The binder covered a mostly helical surface of a phasin protein from Altererythrobacter, a patch of alanine, glycine, proline and larger nonpolar residues bordered by charged side chains. Both the complexes and the binding outcomes described here were computed, and none was measured.

The target sequence, possibly one domain of the protein, was: MERQTTPGQRTAVTSAGFAERWREVHRAGQEIAAMAALSKESLSGELERFPEEIEAIGGARWTLAQETLSDIDAMLRPGLSALRAIAARGQDTTAPALALWREFHASRSALMALTVSQPLAEAPVTAERITA

The starting minibinder was: MSKREEEDELIKAIREFFEFIKRFAKSGSGSSKSRLLAAIEFFLLLLPQLDPDEFREFIREIFR

Folding the sequences together gives this model.
């Protein structure tokens, strides 16, 4: 049986591949938060359960989750590299790190919301503790 | 570690991030507008980190 690859699709991101990228973007996010002088507890999301939950839902939400995670990864890799290069020069990374972190956090929140049924809007009660 | 290597790394990263912005802007997702603006905000905070020679080189490369 041949490996399943669909024309026009990136090499299919399996559940294991999605979970690995999910963890990688969180590690990058924590480093960015540290550069922005934010609390390191701000990214304590569903690291283990979310990948399985979103894959189990499947369909358009699973496809959107894969695309969104790919966008987050494509953003964070060069973004973090730039921040590290700035830090290596001894320059202050706080303002750019905060901007990158805000985009990461917003995208992560939107991605995690895909596992919530389409209900009346009972928004999450607790805002992220990213500001002191 | 040479200064050229440090300069190359920042310019490279900024260019790669610019490529991300271009691809993301073309995706056209309606819900992605605020994320695109945030990405642009980050990008605009990177540019002042370049010295004048580095900035000129970056501009030259994106207009090739």
């Amino acid at each position: 049986m041949e490996r399943q690859t669909t024309p026009g699709q990136r090499t299919a991101v399996t559940s294991a591949g999605f979970a690995e990228r999910w963890r990688e973007v969180h590690r990058a996010g924590q480093e960015i938060a540290a550069m922005a002088a934010l609390s390191k507890e701000s990214l304590s999301g569903e690291l283990e359960r979310f990948p399985e939950e979103i894959e189990a839902i499947g369909g358009a939400r699973w496809t959107l989750a894969q695309e969104t995670l790919s966008d987050i990864d494509a953003m964070l890799r060069p973004g973090l590299s730039a921040l590290r290069a700035i830090a290596a020069r001894g320059q202050d990374t706080t303002a750019p790190a905060l901007a990158l972190w805000r985009e990461f956090h917003a995208s992560r929140s939107a991605l995690m919301a895909l596992t919530v049924s389409q209900p009346l809007a009972e928004a999450p009660v607790t805002a992220e503790r990213i500001t002191a | 570690m040479s200064k050229r290597e440090e300069e190359d790394e920042l310019i490279k990263a900024i260019r790669e991030f610019f490529e991300f912005i271009k691809r993301f802007a073309k995706s056209g997702s309606g819900s992605s507008k605020s994320r695109l603006l945030a990405a642009i905000e980050f990008f605009l905070l990177l540019l002042p980190q370049l010295d004048p020679d580095e900035f000129r080189e970056f501009i030259r490369e994106i207009f090739r």

The binder had 64 residues, so all higher numbers below belong to the target, and all lower ones to the binder unless stated. Each variant was made from, and compared with, the best design up to that point, called the template.

The first variant carried p.Ala38Asn and p.Ala39Leu in the binder's second helix, where Ala38 rested against Glu103 and Ala39 made no lasting target contact. Predicted affinity rose, and this became the template. Asn38 hydrogen-bonded to Glu103, while Leu39 reached Met75 and Glu103. Arg35 also gained a salt bridge to Glu103 and Phe17 reached Leu100, although Phe24 left Asp71. An amide donor beside a carboxylate and a leucine beside a methionine were both plausible contributors, but their effects were not separated.

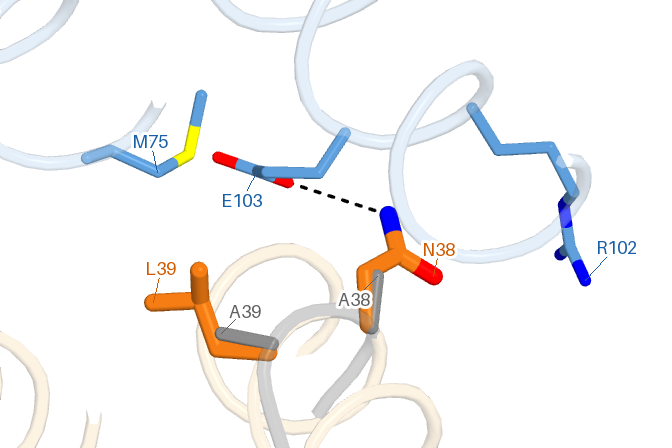
The p.Ala38Asn and p.Ala39Leu swaps near Met75, Arg102 and Glu103, with old side chains gray, new ones orange and target residues blue. Dashes in these pictures mark polar contacts in a single prediction; the text goes by what most predictions agree on, which may be fewer bonds.

In the first helix, p.Glu6Gly replaced a residue that only grazed Arg89, and p.Ala13Leu one that lay against Ser81 and Ala82. The variant was predicted to bind more weakly. Gly6 had no stable contact; Leu13 kept the alanine's partners and added Pro78, which Phe17 lost. Leucine may have crowded its neighbor, or glycine may have loosened the helix.

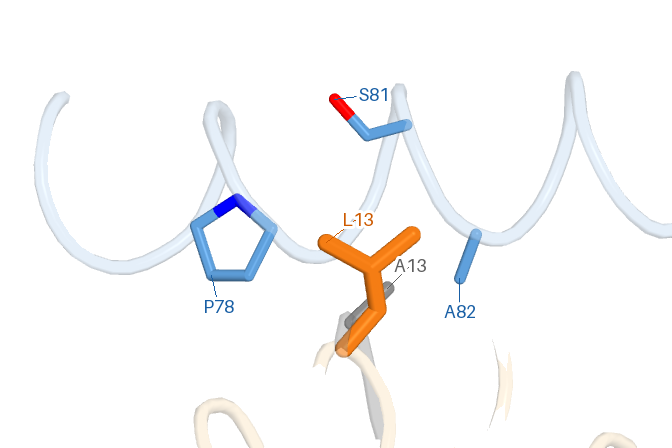
The p.Ala13Leu swap beside Pro78, Ser81 and Ala82.

Another variant combined p.Glu7Met, p.Ala13Ile and p.Phe17Gln. Glu7 had brushed Arg89, Ala13 had met Ser81 and Ala82, and Phe17 had covered Met75, Pro78, Gly79 and Leu100. A large predicted loss followed. The binder could not be placed reliably, so its contacts were unknown. A polar amide over a nonpolar patch and a branched side chain in alanine's small space were both possible causes.

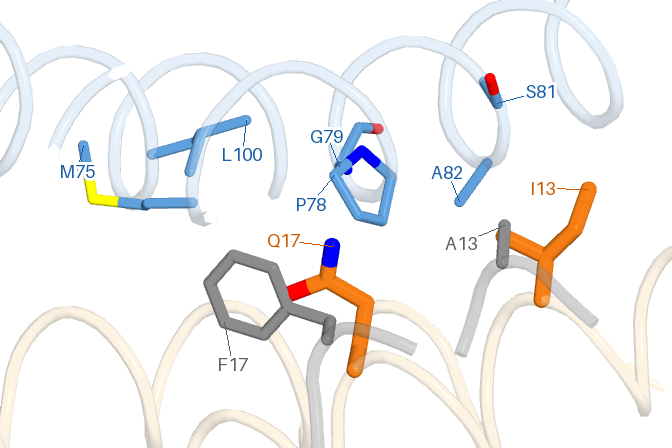
The p.Phe17Gln and p.Ala13Ile swaps with Met75, Pro78, Gly79, Ser81, Ala82 and Leu100.

The swaps p.Glu16Asp, p.Phe17Met and p.Arg23Tyr altered Glu16 on Pro78, Phe17 on its nonpolar patch, and Arg23, which scarcely reached Ala74. Predicted affinity was essentially unchanged, and the template was kept. Asp16 still touched Pro78, which was also the only partner left to Met17. Tyr23 lay against the target's Arg3 and Asp71 and hydrogen-bonded to the latter, perhaps compensating for the lost phenyl ring.

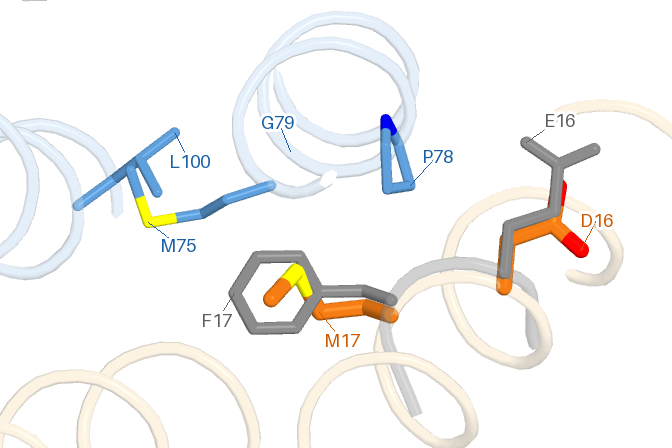
The p.Phe17Met and p.Glu16Asp swaps near Met75, Pro78, Gly79 and Leu100.

Next came p.Arg35Glu with p.Phe42Trp. Arg35 had formed a salt bridge with Glu103 and touched Ala106 and Ser107, while Phe42 had sat among Gly79, Leu83, Pro96, Ala99 and Leu100. Predicted affinity fell sharply. Glu35 brought a negative charge close to Glu103, and Trp42 gained Ala82 but lost Leu83 and Ala99. Repulsion and a poorly seated, larger ring probably both mattered.

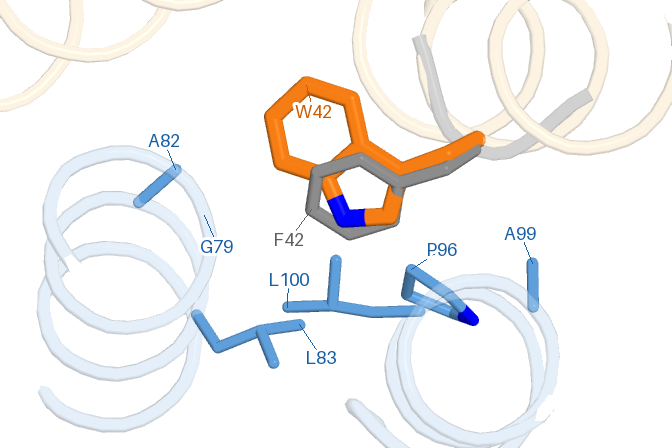
The p.Phe42Trp swap among Gly79, Ala82, Leu83, Pro96, Ala99 and Leu100.

Aromatic residues entered through p.Leu46Phe, p.Gln49Trp and p.Glu54Trp. Leu46 had touched Ala82, Gln49 had lain on Ile86 with a backbone hydrogen bond to Arg89, and Glu54, in the third helix, had paired with the charge of Arg89. The variant was predicted to bind much more weakly. Phe46 spread onto Leu83, Ile86 and Pro96, and Trp49 met Ile86 and Gln91, but Trp54 held no contact. The extra packing apparently did not make up for losing both polar links to Arg89.

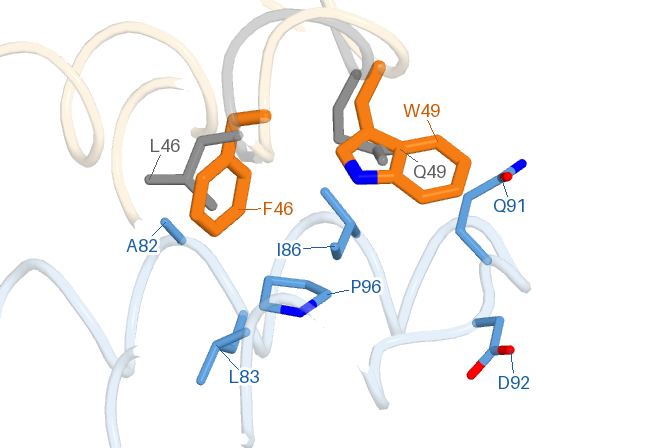
The p.Gln49Trp and p.Leu46Phe swaps near Ala82, Leu83, Ile86, Gln91 and Pro96.

Along the second helix, p.Phe42Leu, p.Leu45Glu and p.Leu46Met changed the ring between Gly79 and Leu100, the leucine on Ala95 and Pro96, and the leucine on Ala82. The predicted loss was large. Leu42 no longer reached Gly79 or Leu83, Glu45 only skimmed the surface, and Met46 stayed on Ala82. Phe17 also lost Leu100. Underfilling of the space around position 42 was a likely contributor.

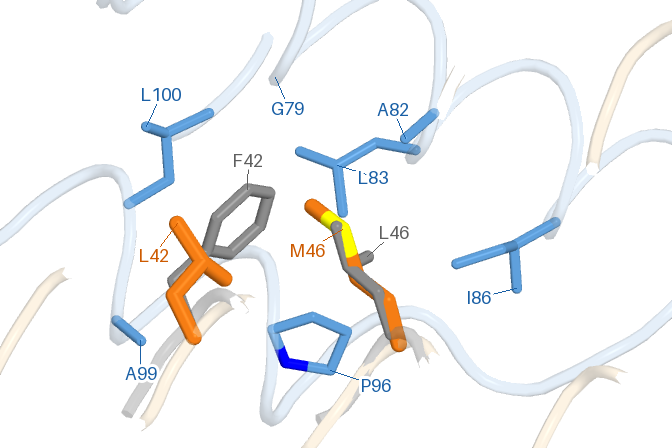
The p.Phe42Leu and p.Leu46Met swaps with Gly79, Ala82, Leu83, Pro96, Ala99 and Leu100.

The pair p.Phe42His and p.Leu50Thr replaced the same phenylalanine and a loop leucine in marginal contact with Arg89. Predicted affinity dropped steeply, and no dependable binding arrangement emerged. The smaller, more polar histidine ring may have been ill suited to the nonpolar surroundings of Leu83 and Leu100.

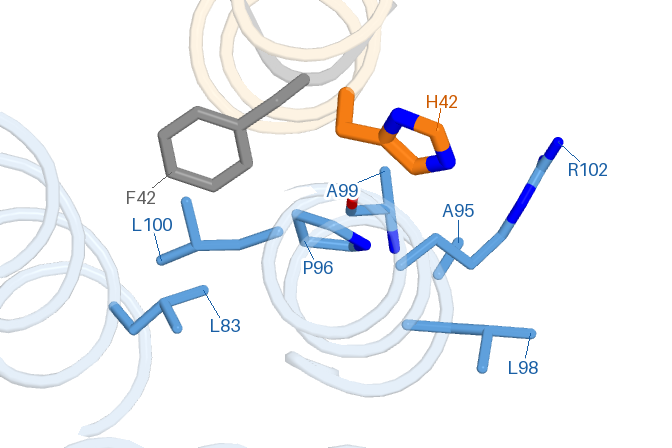
The p.Phe42His swap, overlaid on the template's pose, near Leu83, Pro96, Ala99 and Leu100.

With p.Phe17Ser, p.Phe42Tyr and p.Leu45Phe, both phenylalanines adjoining Gly79 and Leu100 were changed, along with the leucine on Ala95 and Pro96. Binding was predicted to be far weaker. Tyr42 and Phe45 kept their predecessors' partners, whereas Ser17 made only glancing contact with Pro78 and Gly79. The uncovered patch at position 17 offered the simplest explanation, although burying a tyrosine hydroxyl could also have been costly.

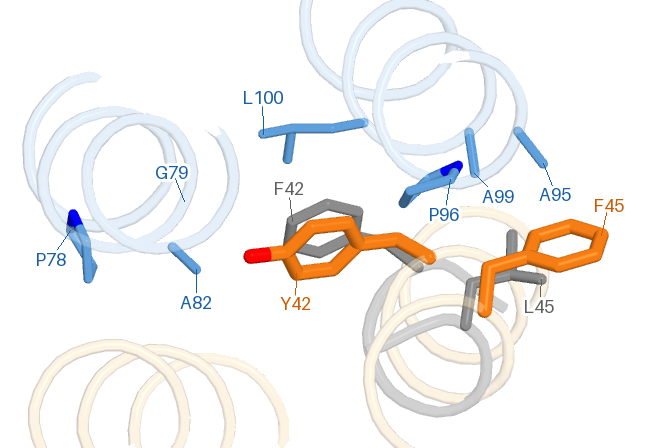
The p.Phe42Tyr and p.Leu45Phe swaps near Gly79, Ala95, Pro96, Ala99 and Leu100.

The swaps p.Glu7Asp and p.Glu16Leu involved one glutamate at the fringe of Arg89 and another resting on Pro78. They gave a large predicted loss. Neither new side chain held a target contact, and the binder shifted: Leu10 left Ala82, Ala85 and Arg89, while Phe24 met Asp71, Leu50 met Ile86 and Phe58 met Pro78. The contacts did not explain why such peripheral changes moved it.

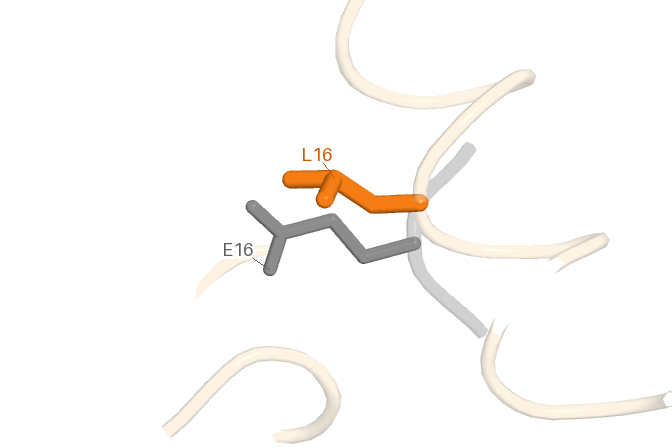
The p.Glu16Leu swap, with the old binder overlaid on the new pose and no target residue near enough to draw.

In the variant with p.Arg35Lys and p.Phe42Arg, the salt-bridge partner of Glu103 and the ring beside Leu83 and Leu100 were replaced. Predicted affinity fell a long way, and the modeled placement was unreliable. Lysine preserved the positive charge, so the more likely problem was an arginine among nonpolar residues.

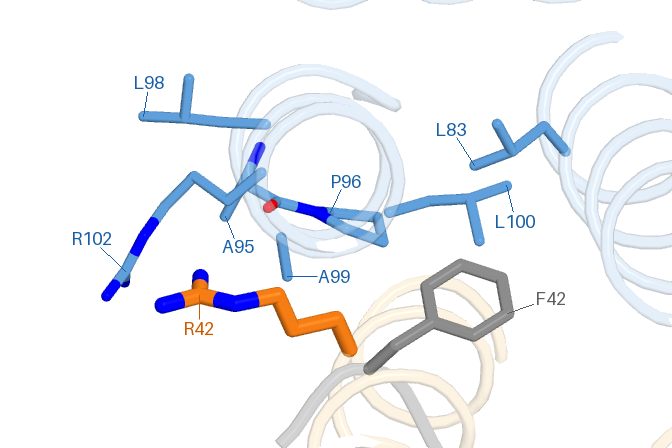
The p.Phe42Arg swap, overlaid on the template's pose, near Leu83, Pro96, Ala99 and Leu100.

A further variant carried p.Met1Leu, p.Glu7Ser and p.Gln49His. Met1 had no regular contact, Glu7 grazed Arg89, and Gln49 lay on Ile86 with its backbone hydrogen bond to Arg89. The result was a predicted gain, and all three swaps passed into the new template. Leu1 and Ser7 remained peripheral, while His49 kept the glutamine's interactions and added a hydrogen bond to Gln91 in a target loop. That bond was the likeliest source of the gain, though the swap was not tested alone.

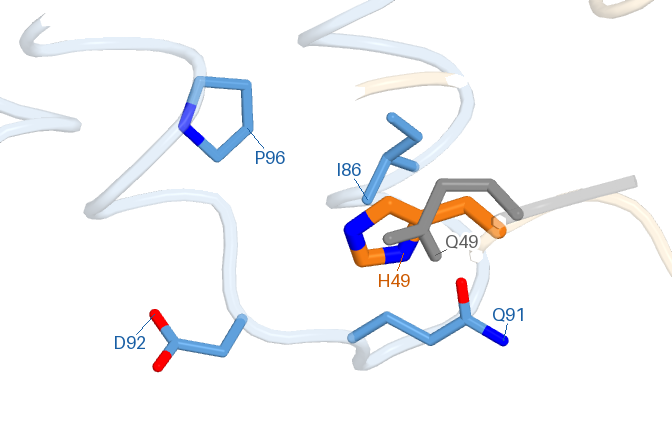
The p.Gln49His swap near Ile86, Gln91, Asp92 and Pro96.

On this template, p.Arg35Asn and p.His49Val replaced the arginine paired with Glu103 and the histidine that engaged Ile86, Arg89 and Gln91. Predicted affinity fell. Asn35 merely touched Glu103, and Val49 kept Ile86 and the backbone bond to Arg89 but lost Gln91. Polar interactions had gone at both ends of the interface, and either could account for the decline.

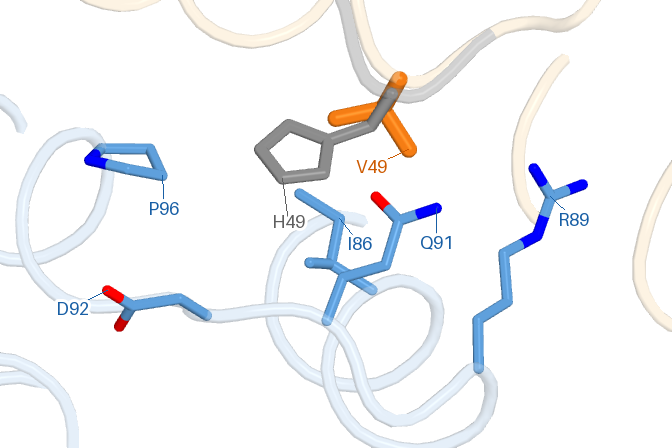
The p.His49Val swap near Ile86, Arg89, Gln91 and Pro96.

The swaps p.Arg35His and p.Leu45Glu changed the arginine on Glu103 and Ser107 and the leucine on Ala95 and Pro96. Predicted binding stayed about level, and the template stood. His35 hydrogen-bonded to Glu103 and touched Ala106 and Ser107, while Glu45 kept the leucine's partners, presumably through its methylene groups. A well-packed hydrogen bond donor could apparently stand in for the salt bridge. The result also suggested that Glu45 had not been the main cause of the earlier loss alongside Leu42.

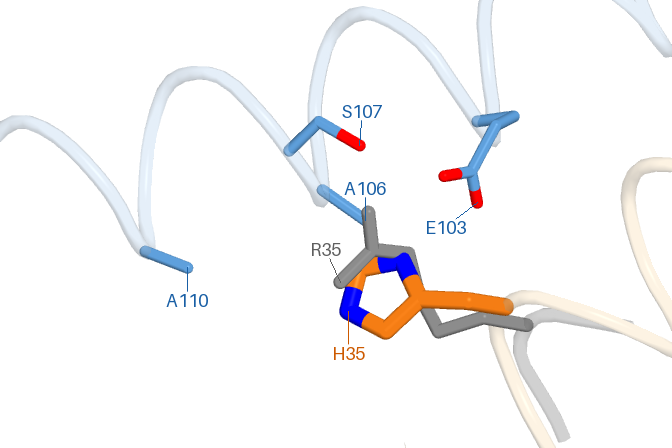
The p.Arg35His swap beside Glu103, Ala106, Ser107 and Ala110.

Back in the first helix, p.Ala13Glu and p.Phe17Met replaced the alanine facing Ser81 and Ala82 and the ring over Met75, Pro78, Gly79 and Leu100. The variant was predicted to bind far more weakly and could not be positioned with confidence. Since Met17 had been tolerated once, suspicion fell on the larger, charged residue at position 13, although Tyr23 was absent this time and could not compensate.

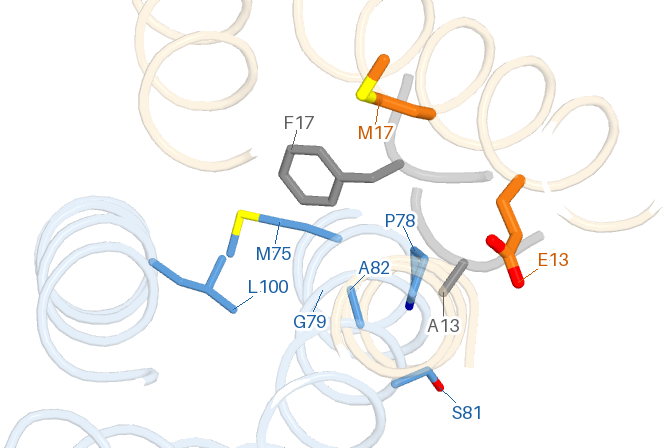
The p.Phe17Met and p.Ala13Glu swaps, overlaid on the template's pose, near Met75, Pro78, Ser81, Ala82 and Leu100.

Another combination was p.Leu10Lys, p.Arg35Ser and p.Glu54Gln. Leu10 had lain across Ala82, Ala85 and Arg89, while Arg35 and Glu54 had formed salt bridges with Glu103 and Arg89, respectively. Predicted affinity fell markedly. Lys10 retained only Ala85 and put a positive charge near Arg89, Gln54 lost contact, and the backbone bond from His49 disappeared. Ser35 still hydrogen-bonded to Glu103, so disruption around Arg89 seemed the more probable cause.

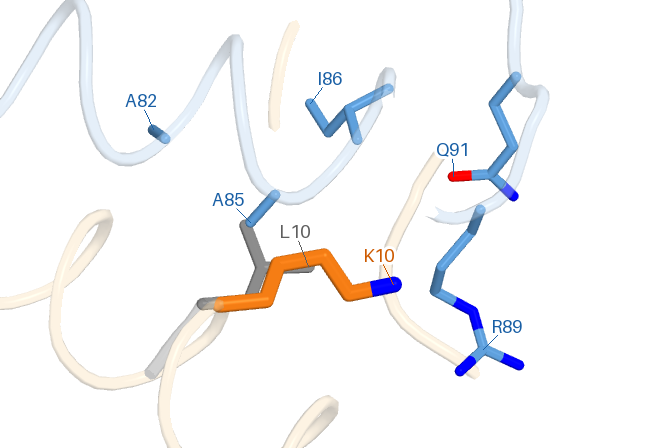
The p.Leu10Lys swap near Ala82, Ala85, Ile86 and Arg89.

The pair p.Ile14Val and p.Glu41Tyr altered a residue in slight contact with Ala82 and one resting on Ala99. There was no clear change in predicted affinity, and neither swap was adopted. Val14 drew away from the target, Tyr41 stayed on Ala99, and Asn38 lost its packing against Glu103. Both swapped positions seemed to contribute little.

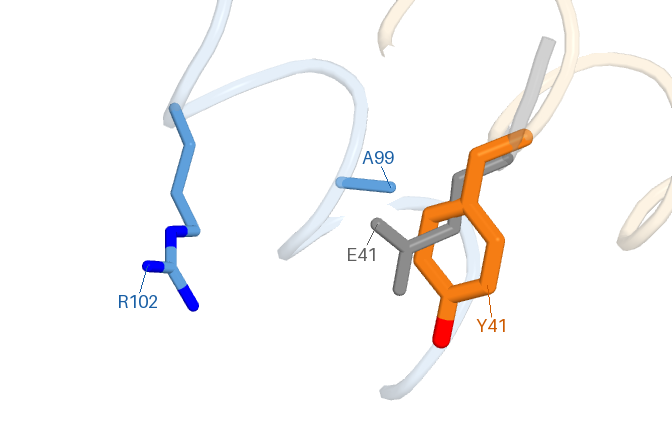
The p.Glu41Tyr swap beside Ala99 and Arg102.

With p.Leu39Phe and p.Leu46Ser, the leucine against Met75 and Glu103 and the leucine on Ala82 were exchanged. A predicted loss resulted. Phe39 kept the same partners, but Ser46 left Ala82 and only brushed Ile86 and Pro96. Glu16, Phe20 and Arg35 lost contact with Pro78, Asp71 and Ser107, respectively. Serine may have left a gap, or the bulkier ring may have nudged the helices.

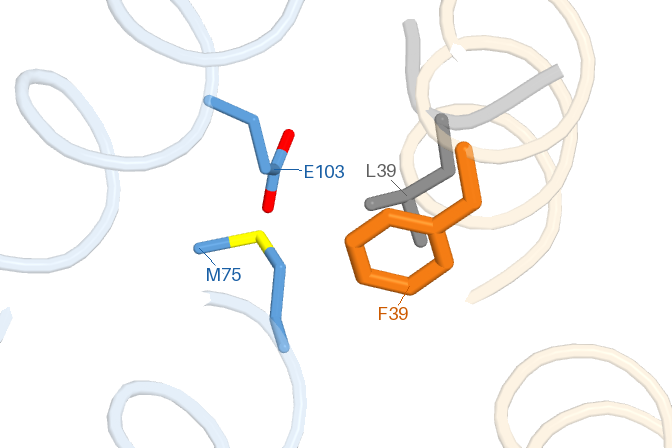
The p.Leu39Phe swap against Met75 and Glu103.

The swaps p.Ser7Trp, p.Leu10Tyr and p.His49Thr affected a serine at the edge of Arg89, the leucine on Ala82, Ala85 and Arg89, and the histidine bonded to Gln91. Binding was predicted to weaken greatly. Trp7 stayed marginal, Tyr10 traded Arg89 for Ile86, and Thr49 kept the backbone bond to Arg89 but touched Gln91 without hydrogen-bonding to it. Phe42 lost Ala99 and Arg35 lost Ser107, suggesting that added bulk had unsettled the wider fit.

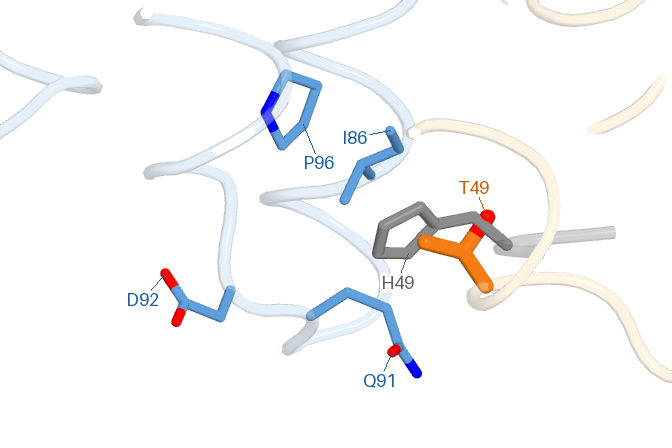
The p.His49Thr swap near Ile86, Gln91, Asp92 and Pro96.

The best design overall carried p.Met1Leu, p.Glu7Ser, p.Ala38Asn, p.Ala39Leu and p.Gln49His. It was predicted to bind more tightly than the starting design, through a confidently modeled interface.

Its sequence was: LSKREESDELIKAIREFFEFIKRFAKSGSGSSKSRLLNLIEFFLLLLPHLDPDEFREFIREIFR

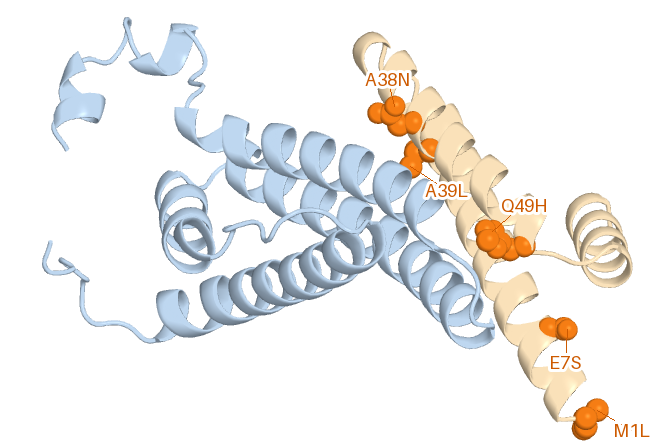
The final complex, with the target pale blue, the binder pale orange and side chains that differ from the start shown as orange spheres.

Taken together, the predictions favored a close-fitting nonpolar center with polar partners at either end, although swaps always came in groups and assignments to single positions remained inferences. At the center they favored Phe42 among Gly79, Leu83, Pro96, Ala99 and Leu100, and Phe17 over Met75 and Pro78. Around these they favored leucines at positions 10, 39 and 46 and a small alanine at 13. Near Glu103 the preference was for hydrogen bond donors, namely Asn38 and arginine or histidine at 35. At the other end it was for His49, bonded to Gln91, and an acidic Glu54 facing Arg89. Positions 14, 41 and 45 appeared more permissive. The predictions argued against every tested replacement of Phe42, polar residues at 17, larger residues at 13, like charges near Glu103 or Arg89, and bulk gained at the expense of polar links.